Our target is the ribosomal-processing cysteine protease Prp from Methanobrevibacter sp., or possibly one domain of it: MIKVKGNYINAMGKTKKDYFIFTDVEVTGHATHLNYNLNKLVCAGVSACCVGIRRLIDEGQFNIVIEKGYFHCWTERKHNLKQSLDRDSVHALNTLICQLYEIYTMYPSAFASFDLIDIKENIEDERKRNDEQQWGGHHTRPKRRNIQQMGVCSIIKE

And here is the 87-residue minibinder we start from: NSSSSSSSFSLLSAFSSMSDSELAKFAIKLSSLSPDEAYEEMSRFYAKVNGGKKELDLNKKEDREALSREFIAFAPAVIRLLRKPKQ

Modelled complex:
Amino acid sequence: MIKVKGNYINAMGKTKKDYFIFTDVEVTGHATHLNYNLNKLVCAGVSACCVGIRRLIDEGQFNIVIEKGYFHCWTERKHNLKQSLDRDSVHALNTLICQLYEIYTMYPSAFASFDLIDIKENIEDERKRNDEQQWGGHHTRPKRRNIQQMGVCSIIKE
Amino acid sequence: NSSSSSSSFSLLSAFSSMSDSELAKFAIKLSSLSPDEAYEEMSRFYAKVNGGKKELDLNKKEDREALSREFIAFAPAVIRLLRKPKQ
């Protein structure tokens, strides 16, 4: 089964407008719970989404590993992310999550998990709250409505 | 002089005109390749669609980025295929 994990912050400024930044996106595994042909097509869709953003990622700021059945893109940057991270990379990762979520809603049995984890606190705040954050309520696992609010569906049209 | 249509460079248009069977076969083929091989295969498809007139040089960053944008158009086409009822 496919596992999707995305760690993100919502870098809302004074405008209070959502600005989701994924700092770690990992996609692993293969579709195994559908019929043979549909498993292959779901894997093809997931692969297309992951490979499609490969060259949009700024490798000066993000580490990226893509292999068959494995995608991992993450940044080790911890501070001033809204102002410092490459906007095309941030947008590409948001797009990837939205696309993978759409496949997940169509074929949920192909996925073992789809976990989006809000790590809103900076590293210092995260260290102070380390023991509670990943088991918390809606802040560490946003609802599907929050994914739609990321607003990335109209990428590269022109 | 050549009368190539620049509108023929849009892979989104090409993917929209492919049959479901053709698109599925292409998507499965790409997923069986390494990322570099998948980009090479997409580059060959791009050249075919534009009649071989504009060949992207994957050694150039700007051409790899341009191909990545066309590859991004591919993902929505496969997702649309996945929305259709299957047996």
């Amino acid at each position: 089964m496919i596992k999707v994990k995305g760690n993100y912050i919502n870098a809302m400024g004074k405008t209070k407008k959502d600005y989701f930044i994924f700092t770690d996106v990992e996609v692993t595994g293969h579709a195994t719970h559908l019929n043979y042909n549909l498993n292959k097509l779901v894997c093809a869709g997931v692969s297309a989404c992951c490979v499609g953003i490969r060259r949009l990622i700024d490798e000066g700021q993000f580490n990226i590993v893509i292999e068959k059945g494995y995608f991992h893109c993450w940044t080790e940057r911890k501070h001033n992310l809204k102002q410092s991270l490459d906007r095309d990379s941030v947008h590409a990762l948001n797009t990837l999550i939205c696309q993978l979520y759409e496949i997940y809603t169509m074929y949920p049995s192909a996925f073992a998990s789809f976990d989006l984890i809000d790590i809103k606190e900076n590293i210092e705040d995260e260290r102070k709250r380390n023991d509670e954050q990943q088991w918390g309520g809606h802040h560490t696992r946003p609802k599907r409505r929050n994914i739609q609010q990321m607003g990335v569906c109209s990428i590269i049209k022109e | 002089n050549s009368s190539s249509s620049s509108s023929s460079f849009s892979l989104l248009s090409a993917f929209s005109s492919m049959s479901d069977s053709e698109l599925a076969k292409f998507a499965i083929k790409l997923s069986s390749l390494s990322p570099d091989e998948a980009y090479e295969e997409m580059s060959r498809f791009y050249a075919k669609v534009n009649g071989g007139k504009k060949e992207l040089d994957l050694n150039k960053k700007e051409d790899r980025e341009a191909l990545s944008r066309e590859f991004i158009a591919f993902a929505p086409a496969v997702i649309r295929l996945l929305r259709k009822p299957k047996q």

The site is mostly helical. One stretch of the target, from Leu38 to Leu56, offers small residues such as Ala44, Gly45, Ala48 and Gly52, with Arg54 and Arg55 near its end. Alongside lie Gln99, Glu102, Ile103, Met106 and Tyr107. The binder lays its fifth helix across this surface, with further contacts from its third and fourth. Every structure and binding outcome you will meet is computed, and nothing has been measured.

We begin with p.Pro35Gly and p.Ile79Thr, and with both in place the binder is predicted to underperform the starting design. Pro35, in the fourth helix, rested against target Ile66, whereas glycine only grazes target Val51. Ile79, in the fifth, lay against the target's Gln99, Glu102 and Ile103; threonine keeps Glu102 and reaches Met106 but leaves the other two. Both replacements remove nonpolar surface, so either could be responsible. The start remains our working design.

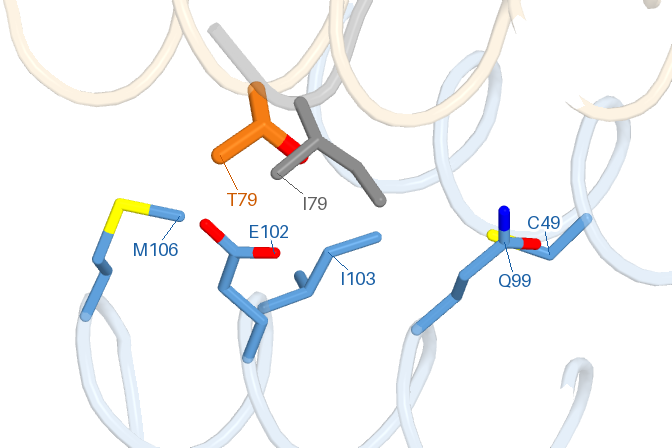
Here is p.Ile79Thr near target Gln99, Glu102, Ile103 and Met106, with the old side chain gray, the new one orange and target residues blue. Each close-up shows one of several predicted models, with close polar atoms joined by dashes; the text counts only contacts that most of the models share.

Now compare p.Phe71Asn with the working design: the computed outcome is positive for binding. Phe71, in the fifth helix, covered target Val51 and Gly52, while the smaller, polar asparagine hardly reaches Gly52. Neighboring binder residues lose packing too, so the contacts do not explain the gain. We carry Asn71 forward.

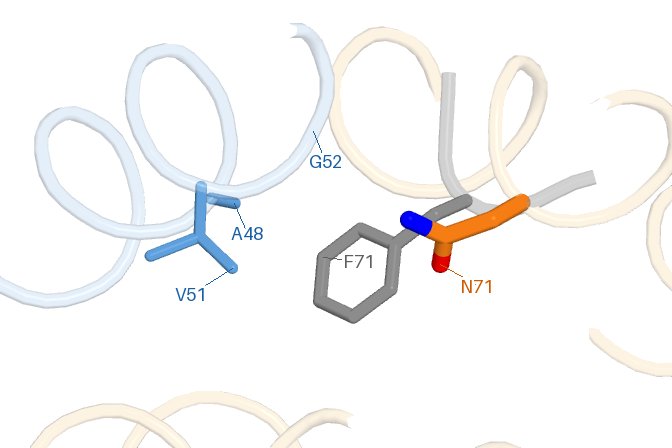
This is p.Phe71Asn beside target Ala48, Val51 and Gly52.

The predicted affinity of the p.Leu33Tyr and p.Pro76His variant probably stays level with the working design. Loop position 33 skims target Lys68 with either side chain. In the fifth helix, histidine settles against target Gln99, which proline only brushed, but the added contact brings no net benefit. We keep neither.

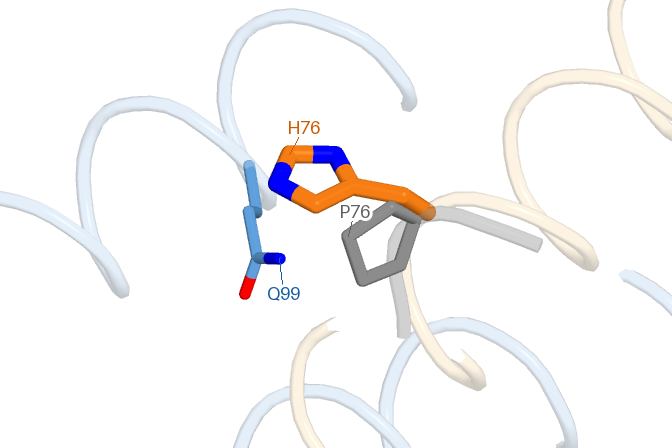
We see p.Pro76His next to target Gln99.

Judged against the working design, p.Ser7Gly with p.Ser31Ala confers no real change in modelled binding. Loop position 7 has no lasting contact before or after. Position 31, in the third helix, sits against target Ala44 as either serine or alanine, which suggests its hydroxyl is dispensable. The working design stands.

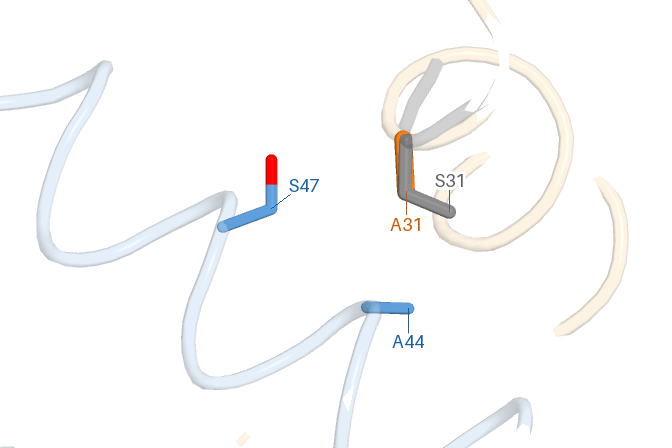
This view places p.Ser31Ala by target Ala44 and Ser47.

With p.Asp36Asn and p.Phe74Ala in place, the binder is predicted to fall far short of the working design. Asp36, in the fourth helix, formed a salt bridge with target Arg54, and Phe74, in the fifth, covered target Ala48. The variant has no reliable placement, so we have no new contacts to read. A charge and a large hydrophobic ring disappear together, and we cannot divide the blame. Both replacements are dropped.

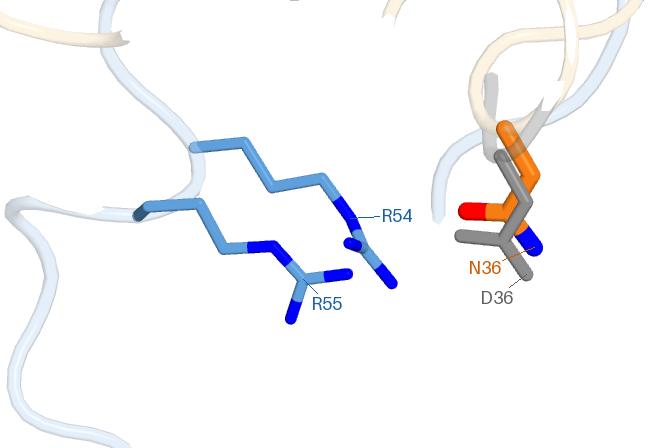
Here p.Asp36Asn appears with target Arg54 and Arg55.

For p.Ala75Met, the computed outcome is strongly negative for binding relative to the working design. Ala75 points from the fifth helix onto target Ala48 and Cys49, and with methionine the complex can no longer be modelled with confidence. The likely reading is that the helices approach closely here, with room for a methyl group and little more. Alanine stays.

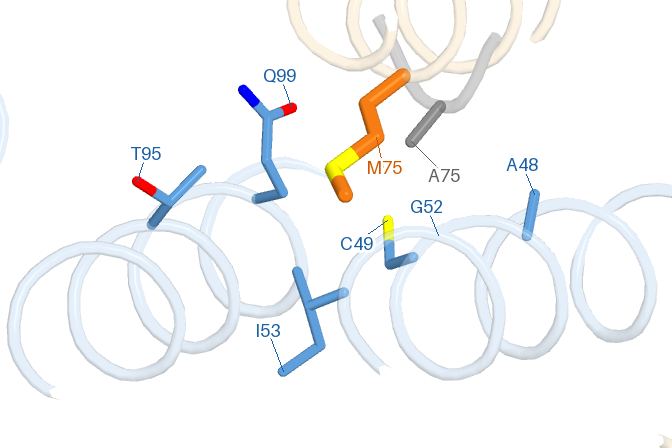
This is p.Ala75Met among target Ala48, Cys49, Gly52, Ile53, Thr95 and Gln99.

The variant carrying p.Pro76Leu and p.Arg83Lys probably holds level with the working design in predicted affinity. Leucine, like proline, only brushes target Gln99. Farther along the fifth helix, lysine reproduces what arginine did, pairing with target Glu102 and leaning on Met106. A positive charge on a long stalk seems to serve in either form. Neither replacement is adopted.

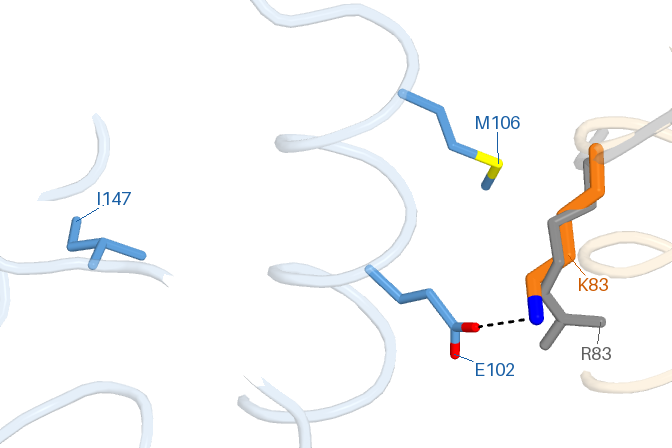
We look at p.Arg83Lys with target Glu102, Met106 and Ile147.

Judged against the working design, p.Val78Pro confers greatly diminished binding in the prediction. Val78 lay over target Gly45, where the absence of a side chain lets a nonpolar partner come close. The proline variant finds no dependable position on the target. Proline lacks the backbone hydrogen that a helix uses for bonding, so it may distort the fifth helix as well as spoil that fit. We retain valine.

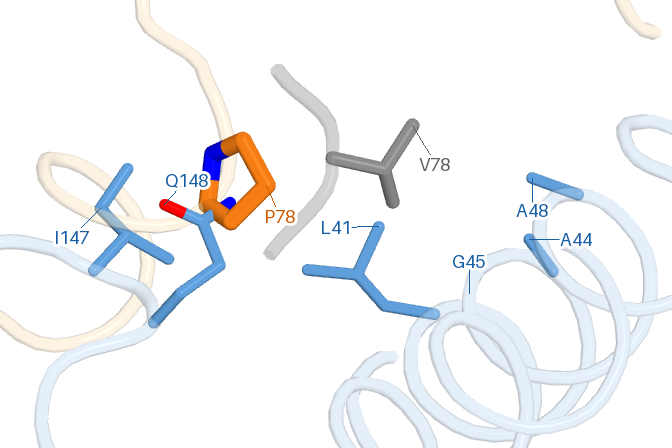
Here p.Val78Pro is laid onto the earlier design's pose, near target Leu41, Ala44, Gly45 and Ala48.

With p.Pro35Ala and p.Ala66Ile in place, the binder is predicted to outperform the working design. Ala35 keeps proline's contact with target Ile66 and adds Val51 and Arg54. Unlike the glycine we saw earlier, alanine offers a methyl group and favors a helix. The binder's own position 66, in the fifth helix, makes no steady contact either way, though it could act through the fold. Alanine is the easier explanation, but it is not tested alone. Both enter the working design.

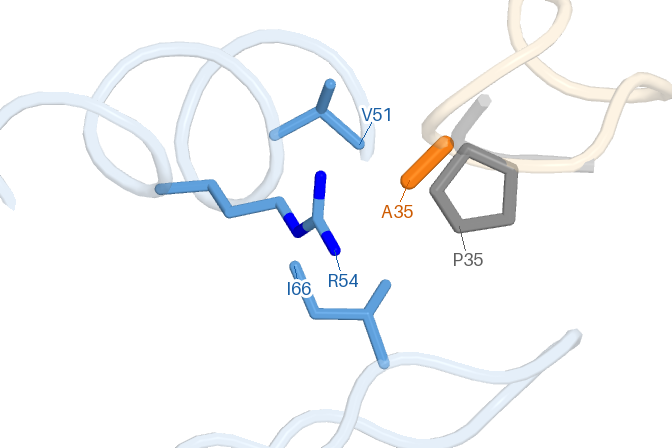
This shows p.Pro35Ala with target Val51, Arg54 and Ile66.

Compare p.Ile28Thr with that design, and the computed outcome is flat for binding. Ile28, in the third helix, rested on target Lys40; the smaller threonine only skims Lys40 and Ala44. That packing apparently contributes little. We leave isoleucine in place.

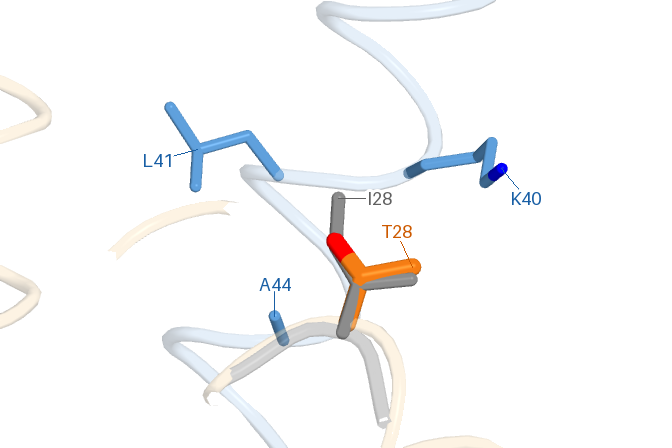
Here is p.Ile28Thr near target Lys40, Leu41 and Ala44.

The predicted affinity of the p.Val78Gln and p.Lys86Glu variant probably sinks far below the working design. Val78 again gives up its place over target Gly45, now to a longer, polar side chain. Lys86, in the tail, lightly touched target Leu38, Leu41 and Tyr107, and its charge is reversed. No trustworthy complex emerges. After the proline result I suspect position 78, although the glutamate may contribute. Both are set aside.

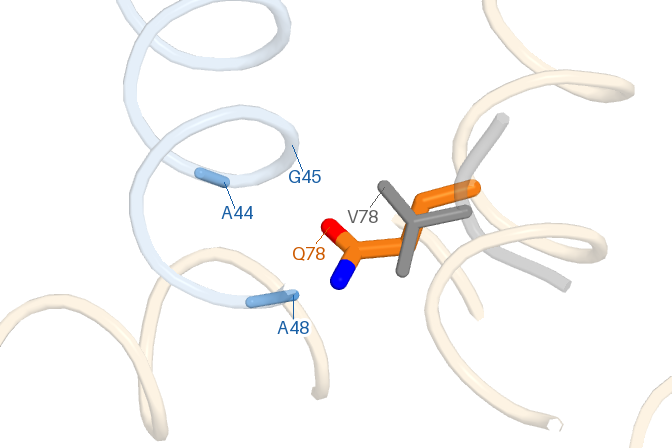
We see p.Val78Gln by target Ala44, Gly45 and Ala48.

Judged against the working design, p.Ser31Ala with p.Ala75Thr confers much weaker predicted binding. Ala31 still meets target Ala44. Thr75 keeps target Ala48 and Cys49 and even adds a hydrogen bond to the Ala48 backbone, while binder Val78 leaves target Gly45. Since Ala31 looked harmless before, threonine is the likelier cause. As with methionine, we can infer crowding, which a new hydrogen bond does not offset. We take neither.

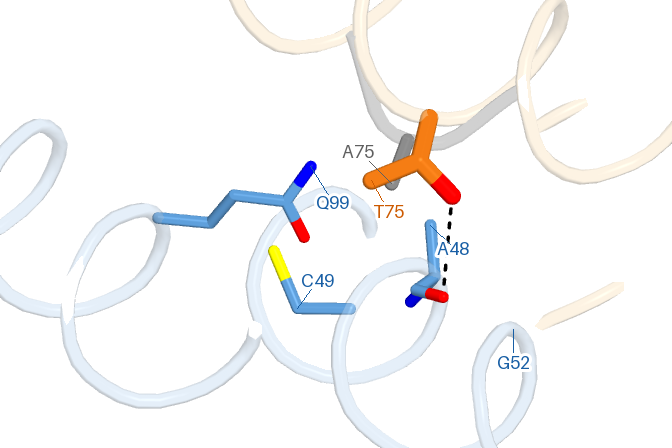
This is p.Ala75Thr with target Ala48, Cys49, Gly52 and Gln99.

With p.Asn71Tyr and p.Pro76Gln in place, the binder is expected to outperform the working design. Where asparagine hardly touched, tyrosine spreads over target Ala48, Val51 and Gly52, a shallow patch suited to a flat ring. Gln76 turns proline's glancing contact into hydrogen bonds with target Gln99 and Glu102, bonds that neither histidine nor leucine made. Binder Tyr39 also gains backbone hydrogen bonds to target Val51 and Gly52, while Asp36 loses its bridge to target Arg54 and Val78 slips off target Gly45. Those same shifts accompanied Thr75, so they hardly explain the gain by themselves. We cannot credit either replacement separately, especially as phenylalanine at 71 fared worse than asparagine. Both are carried forward.

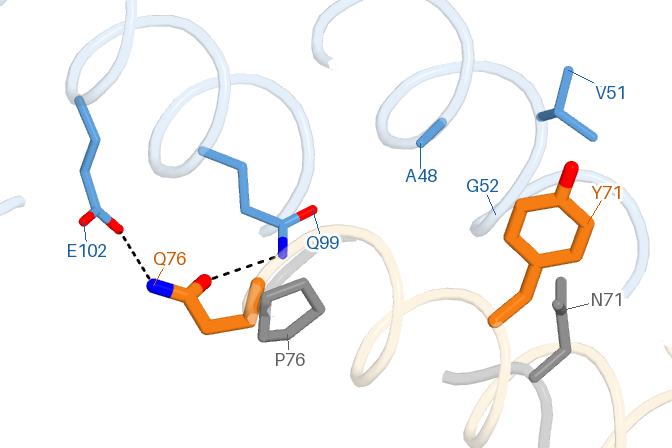
Here are p.Asn71Tyr and p.Pro76Gln with target Ala48, Val51, Gly52, Gln99 and Glu102.

For p.Tyr39Trp with p.Leu82Phe, the computed outcome against the working design is negative for binding. Tyr39, in the fourth helix, bonded to the backbone of target Val51 and Gly52 and lay against Val51, Arg54 and Arg55. Tryptophan, lacking the hydroxyl, keeps only Arg55, and binder Ser68 loses its own bond to target Gly52. Phe82 preserves leucine's contacts with the target's Leu41, Val42, Ile103, Met106 and Tyr107. The lost hydrogen bonds point toward position 39, though the bulkier Phe82 may also cost something. Neither is kept.

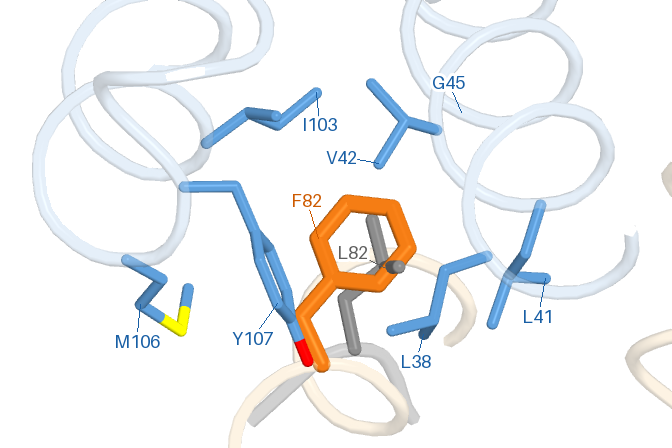
This view shows p.Leu82Phe among target Leu38, Leu41, Val42, Ile103, Met106 and Tyr107.

The p.Ala24Leu variant's predicted affinity probably stays about where the working design's is. In the third helix, leucine packs against target Leu41, which alanine only grazed. Extra hydrophobic contact at this edge seems to buy little, and we stay with alanine.

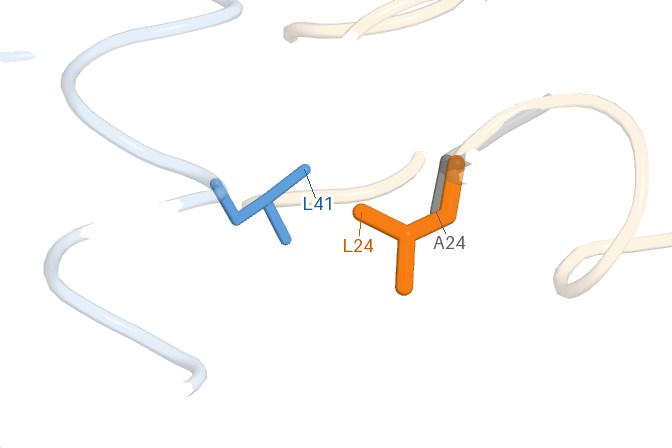
Here is p.Ala24Leu beside target Leu41.

So the best design overall carries p.Pro35Ala, p.Ala66Ile, p.Phe71Tyr and p.Pro76Gln. It has a confidently modelled interface and is predicted to bind far better than the start: NSSSSSSSFSLLSAFSSMSDSELAKFAIKLSSLSADEAYEEMSRFYAKVNGGKKELDLNKKEDREILSREYIAFAQAVIRLLRKPKQ

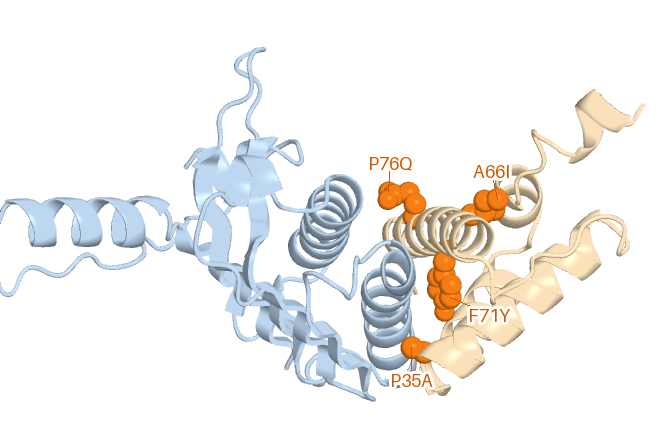
The whole final complex has the target in pale blue and the binder in pale orange, with side chains that differ from the start as orange spheres.

What, then, does this target want? The predictions favor a close-fitting fifth helix, with tiny Ala75 against target Ala48 and Cys49 and compact, nonpolar Val78 nearby. Hydrophobic Phe74, Ile79 and Leu82 are worth preserving, though each was changed only in a pair. Polar partners accompany that core: Tyr39 for the target backbone at Val51 and Gly52, Asp36 for the target's arginines, now Arg55, and arginine or lysine at 83 for target Glu102. The predictions also favor Tyr71 together with Gln76, and Ala35 together with Ile66, while binder positions 24, 28 and 31 tolerate the changes tried. They argue against enlarging position 75 or putting proline at 78 and, less certainly, against glutamine at 78, glycine at 35 or tryptophan at 39.